A surface that mixes oily side chains with charged ones poses a chemical problem: a binder has to cover the former without stranding the latter away from water or a partner. Here that surface belongs to the toxin co-regulated pilus biosynthesis protein Q C-terminal domain-containing protein of Janthinobacterium sp. PC23-8, and the binder is a 77-residue helical miniprotein. All structures and outcomes below come from computation rather than measurement, so real binding may differ.

Target sequence: MPVSFNLEEDARFETSLESLHKSQAVKVINTLQQIQQAAFLWDDFARNFKWQALSITGSDTYPGANALYGFQIVIDDIGTQMEVIGYTYNEQVIVCSIARPA

Starting binder: MIDLEEFLRENKRFAVNLLTIGYKFVKNIPESIKEKARKIEEMSDEEAVELAIELLESFTAYDFFERMARRRLRRRQ

This is the structural model for those sequences.
């Protein structure tokens, strides 16, 4: 199954979008849709987007997941990067949060 | 039980975000709504809220907005 995203299951994703300017929030969602449409296999997705386990500190706020993972996306032509935080469930990435990279 | 129209009017960024998610990821959104939603970045928040309210006449969209609103209210409780 190709990689797909679930933006509905975890309400924290929508809440994290409110911390961004509206145009950036829209671009985040558009970028995730474009990645989903590219139909990456999981190994290709992990390699191309650096899908990696995060430190334990992320799990303090996401008690339903044993491990959180992150990857980075570029959302616009000027190279704005965002970190996407999530976990896998039912062959999807459940997106929990979006943040600017440290 | 939730007055969705009132909730969307009081939570404009929620409406904008859910329209954007719904237009891209939810099936069975009416095509006329999809056409308008492509220009969300150009809309005022008020325009986006009115579009979201118009969409509530669709059962699929109503269900999506209601589920997300309930989750948000539970989290803030």
């Amino acid at each position: 199954m190709p990689v797909s995203f679930n933006l509905e299951e975890d309400a924290r994703f929508e809440t994290s979008l409110e911390s961004l300017h509206k145009s950036q929030a829209v671009k985040v969602i558009n970028t995730l849709q474009q990645i989903q449409q590219a139909a990456f296999l999981w190994d290709d997705f992990a390699r191309n987007f650096k899908w990696q386990a995060l430190s334990i500190t992320g799990s303090d706020t996401y008690p339903g997941a044993n491990a959180l993972y992150g990857f980075q996306i570029v959302i616009d032509d000027i190279g704005t990067q965002m970190e996407v935080i999530g976990y896998t469930y039912n062959e999807q990435v459940i997106v929990c949060s979006i943040a600017r990279p440290a | 039980m939730i007055d969705l129209e009132e909730f969307l009017r009081e939570n404009k960024r929620f409406a904008v975000n859910l329209l954007t998610i719904g237009y891209k990821f939810v099936k069975n959104i009416p095509e006329s709504i999809k056409e308008k939603a492509r220009k969300i970045e150009e809309m005022s928040d008020e325009e986006a809220v009115e579009l979201a309210i118009e969409l509530l006449e669709s059962f699929t969209a109503y269900d999506f907005f209601e589920r997300m609103a309930r989750r948000r209210l539970r989290r803030r409780q």

The binder's second helix lies against target L7, L17, V26 and I29, while its fifth faces the target's acidic E8, E14 and E18. Each round makes substitutions in the reference, the best binder so far.

Round 1. What happens when R13E, N17F and I21Y enter the second helix together?

Prediction: Computed affinity falls sharply, and no reliable complex emerges. In the reference, R13 hydrogen-bonds to the backbone of target L17 and L20, N17 bonds to target E14, and I21 rests on target L7, F13 and I29. Charge reversal near target E18 or crowding by the new rings could be responsible.

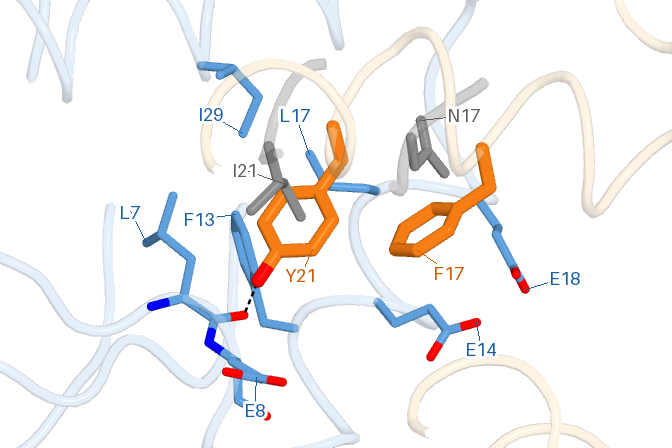
Binder I21Y and N17F with target L7, F13, E14, L17 and I29, showing old side chains in gray, new ones in orange and target residues in blue. Only one of the repeated predictions is pictured each time, with dashes for its possible hydrogen bonds; some don't hold up in repeat predictions, and the text doesn't count them.

Round 2. How does the pair R13Q and I21V fare?

Prediction: The calculation strongly disfavors it and finds no dependable pose. Glutamine lacks arginine's reach toward the target backbone, and valine offers the oily patch less surface than isoleucine. Either loss may matter.

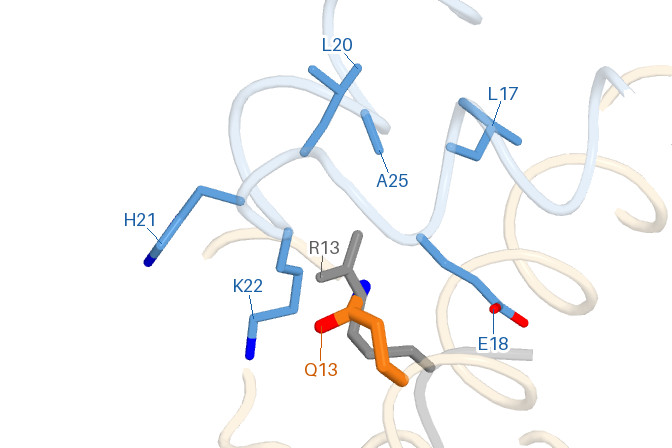
Binder R13Q with target L17, E18, L20 and K22.

Round 3. What follows from F25M in the second helix and M68W in the fifth?

Prediction: Modelled affinity hardly moves, and the reference stays. F25 lies against target L7, I29, L32, Q33 and Q36, whereas methionine makes no lasting contact. W68 spreads from target E8 onto A11 and E14, which may offset that loss.

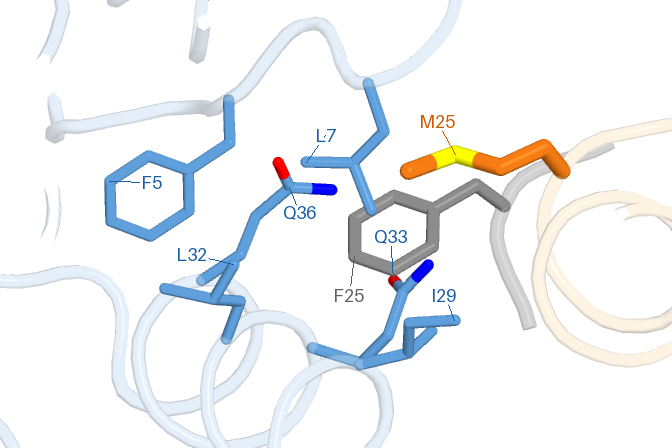
Binder F25M with target L7, I29, L32 and Q36.

Round 4. What do E41D and R75W do?

Prediction: The calculation is indifferent, so neither is kept. In the third helix, D41 touches target V26 just as glutamate does. In the fifth, W75 trades contact with target R12 for a hydrogen bond to target T15, apparently an even exchange.

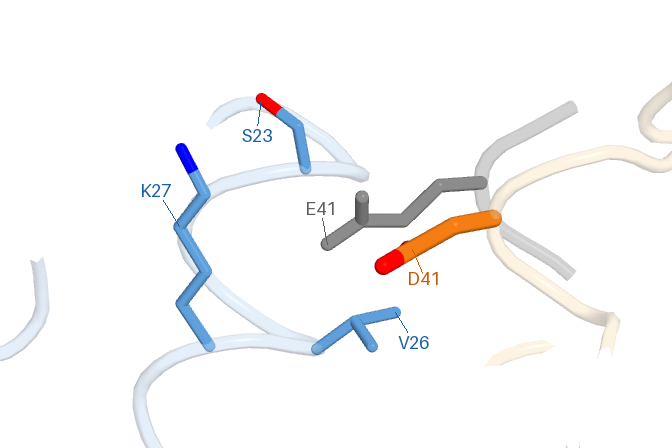
Binder E41D with target S23, V26 and K27.

Round 5. How does the binder respond to F25Y, D45K and R67N?

Prediction: Expected affinity drops steeply, with no trustworthy pose. The substitutions remove the salt bridges from D45 to target K22 and from R67 to target E8, and add a hydroxyl to a ring in largely oily surroundings. Their effects cannot be separated.

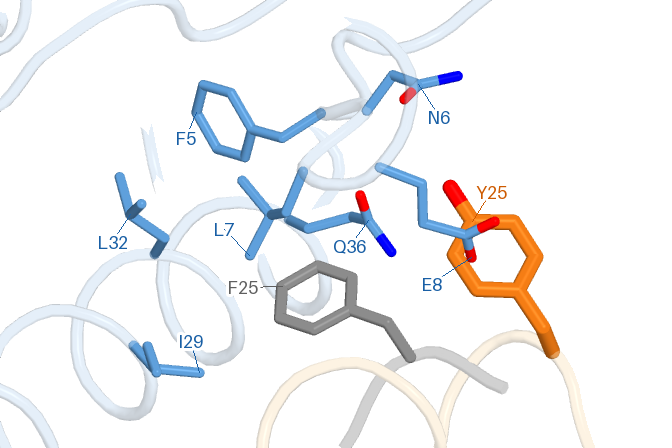
Binder F25Y, overlaid on the reference pose, with target L7, I29 and L32.

Round 6. What about M1G at the chain's start and R72Y in the fifth helix?

Prediction: Computed affinity is essentially unchanged, and the reference stands. Position 1 has no stable target contact either way. Y72 only grazes target E14 and E18, where arginine forms salt bridges, so those exposed charge pairs may contribute little.

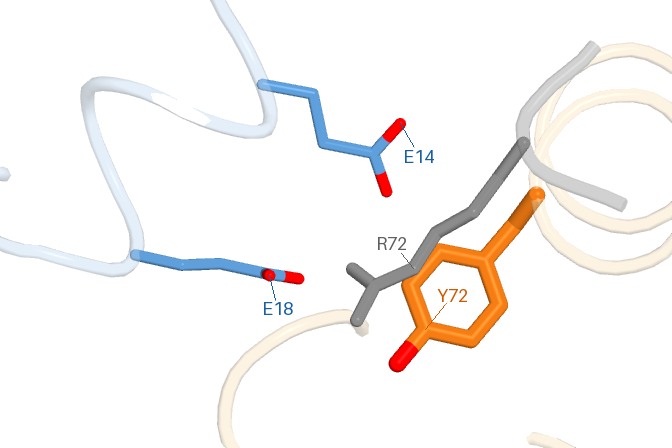
Binder R72Y with target E14 and E18.

Round 7. Where do T20I and I33V lead?

Prediction: Predicted affinity rises greatly, and this variant becomes the reference. In the second helix, I20 keeps threonine's contacts with target V26 and I29 and adds A25. Replacing a hydroxyl with hydrocarbon plausibly suits this nonpolar patch. Position 33 makes no lasting target contact, so T20I is the likelier cause, though it is not tested alone.

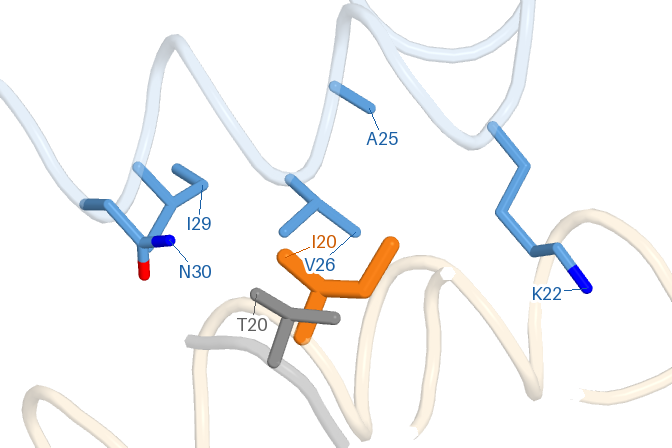
Binder T20I with target A25, V26 and I29.

Round 8. What is the effect of F25R with E41L?

Prediction: The pair is heavily disfavored by the calculation. R25 leaves the patch around target L7, I29 and L32 for a salt bridge with target E8. L41 touches target K22, S23 and V26 but loses glutamate's bridge to K27. The new contacts seem poor compensation.

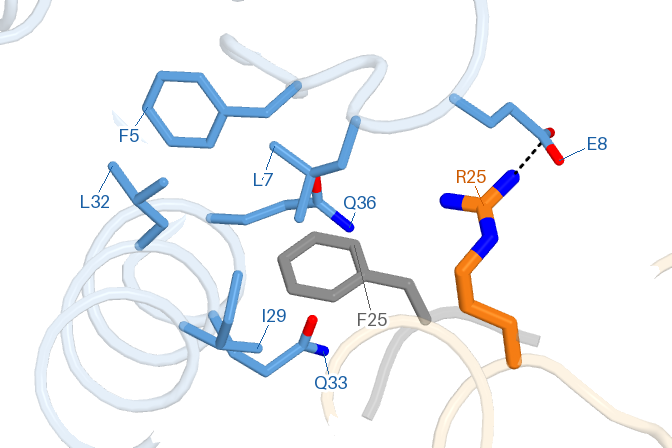
Binder F25R with target L7, E8, I29 and L32.

Round 9. How do F14E, F25Y and R71A work out?

Prediction: Modelled affinity plunges, and the binder has no convincing placement. F14E puts an acid where a ring rests on target E14, inviting repulsion. R71A removes hydrogen bonds to the backbone of target E8 and E9. Tyrosine at 25 again appears with other suspects.

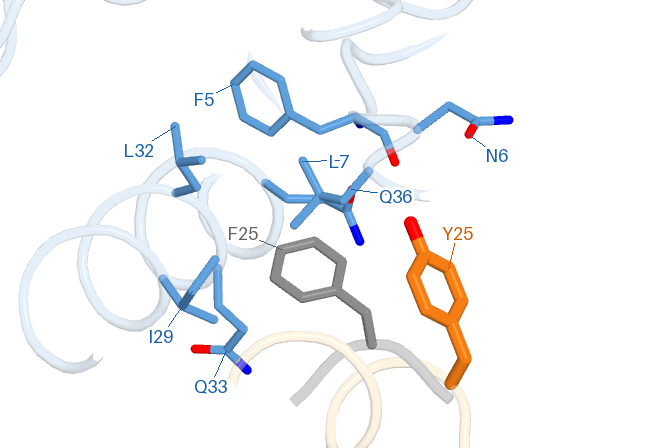
Binder F25Y, overlaid on the reference pose, with target L7, I29 and Q33.

Round 10. What results from F25L, M43W and R71K?

Prediction: Expected affinity falls a long way. In its loop, W43 retains the backbone hydrogen bond to target K22. K71 keeps arginine's backbone bonds and adds a salt bridge to target E9. L25, however, leaves the oily patch and merely brushes target E8, making it the leading suspect.

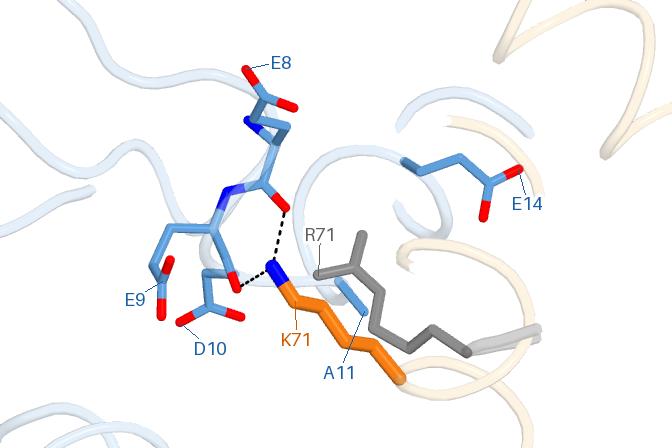
Binder R71K with target E8, E9 and A11.

Round 11. And if F25L is paired with F64L?

Prediction: The calculation strongly disfavors this too. L64 preserves the fifth helix's contact with target E8, but L25 again shifts toward E8, and binder I21 loses target L7 and I29. The ring at 25 may help seat its neighbors.

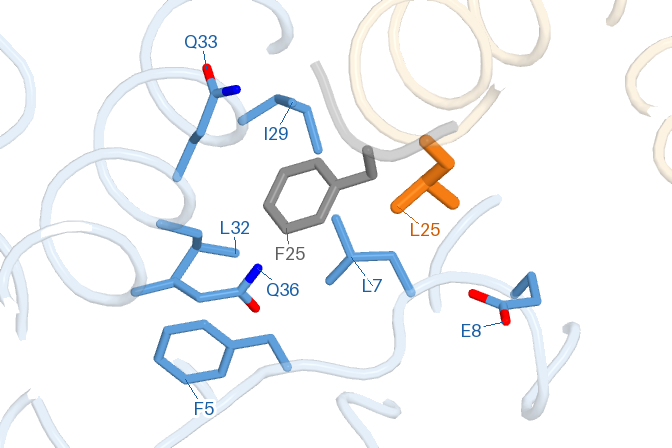
Binder F25L with target L7, E8, I29 and L32.

Round 12. What do A15G and N17V bring to the second helix?

Prediction: Computed affinity rises, and both pass into the reference. N17 touches only target L17, whereas valine also lies against target E14 and E18, and binder F14 gains contact with E18. Broader packing may help, but G15, despite making no stable target contact, could also contribute.

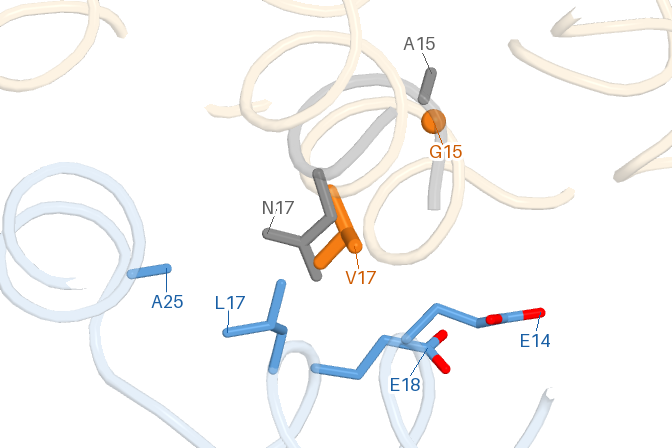
Binder N17V and A15G with target E14, L17 and E18.

Round 13. How do Y23S and D45Y compare with the reference?

Prediction: The calculation rates them about level with it, and neither is retained. Serine gives up only a glancing contact with target V26 and N30. In the fourth helix, Y45 replaces the salt bridge to target K22 with packing and a hydrogen bond to its backbone, suggesting that a charge is optional here.

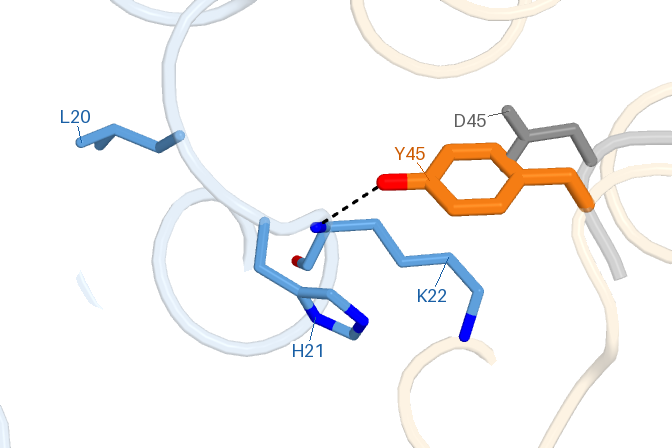
Binder D45Y with target L20, H21 and K22.

Round 14. What comes of I21W with M68Y?

Prediction: Predicted affinity drops sharply, leaving no credible pose. I21 nestles against target L7, F13 and L17, where tryptophan may be too bulky. M68 touches target E8 and E14, and its position accommodates a large ring in round 3, so suspicion falls mainly on I21W.

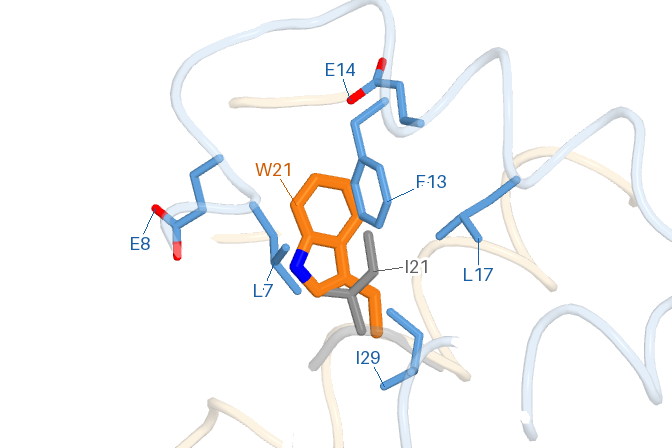
Binder I21W with target L7, F13 and L17.

Round 15. What happens with F14H, V16D and I20E?

Prediction: The set is strongly disfavored by the calculation, which settles on no firm pose. E20 would press a charge against target A25, V26 and I29, probably at a high cost in lost hydration. V16's packing against target K22 and F14's against target E14 and E18 are disturbed too.

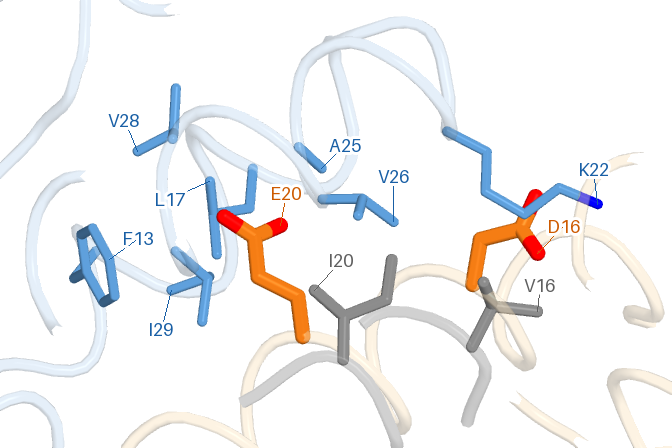
Binder I20E and V16D, overlaid on the reference pose, with target K22, A25, V26 and I29.

Round 16. What is the result of V17N, Y23V and F59E?

Prediction: Modelled affinity rises, giving a new reference. The restored N17 touches only target L17, and neither V23 nor E59 has lasting target contact. Binder R72 and R75 gain salt bridges to target E14, but the contacts offer no clear explanation. Valine at 17 is evidently not essential.

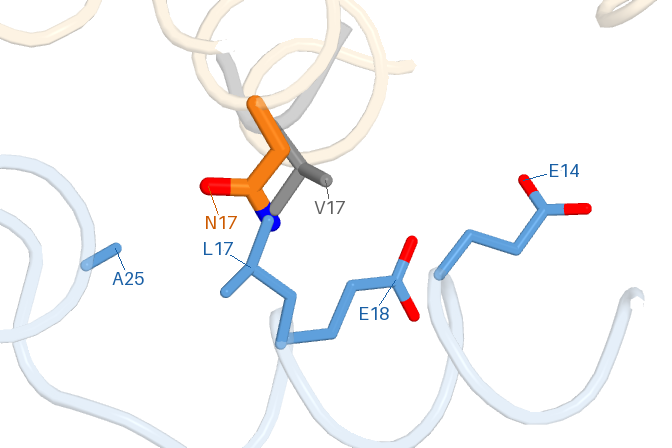
Binder V17N with target E14, L17 and E18.

This last reference is the best design overall. It carries A15G, T20I, Y23V, I33V and F59E, and its predicted affinity is far above that of the start.

Final binder: MIDLEEFLRENKRFGVNLLIIGVKFVKNIPESVKEKARKIEEMSDEEAVELAIELLESETAYDFFERMARRRLRRRQ

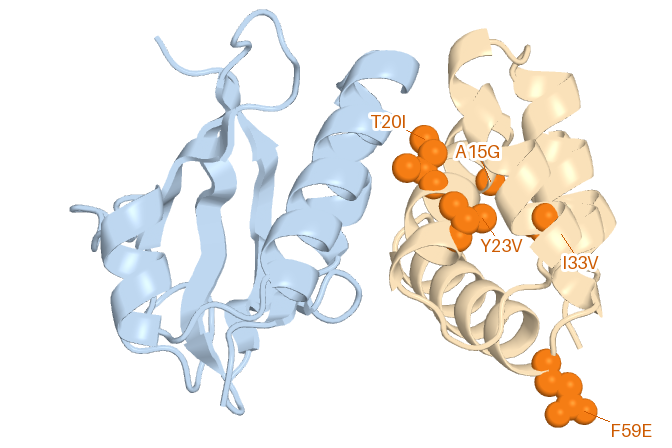
The final complex, with the target in pale blue, the binder in pale orange and side chains that differ from the start as orange spheres.

The predictions favor a nonpolar core on the binder's second helix: isoleucine at 20 against target A25, V26 and I29, isoleucine at 21 against target L7, L17 and I29, and phenylalanine at 25 against target L7, I29 and L32. Around it, the favored designs keep R13 and R71 bonded to the target backbone and R67 paired with target E8. Binder positions 17, 45, 72 and 75 appear more forgiving.

Since every round combines substitutions, the warnings are inferences. The calculation points away from a charge at 20, a smaller or aromatic residue at 21, leucine, tyrosine or arginine at 25, and the loss of arginine at 13.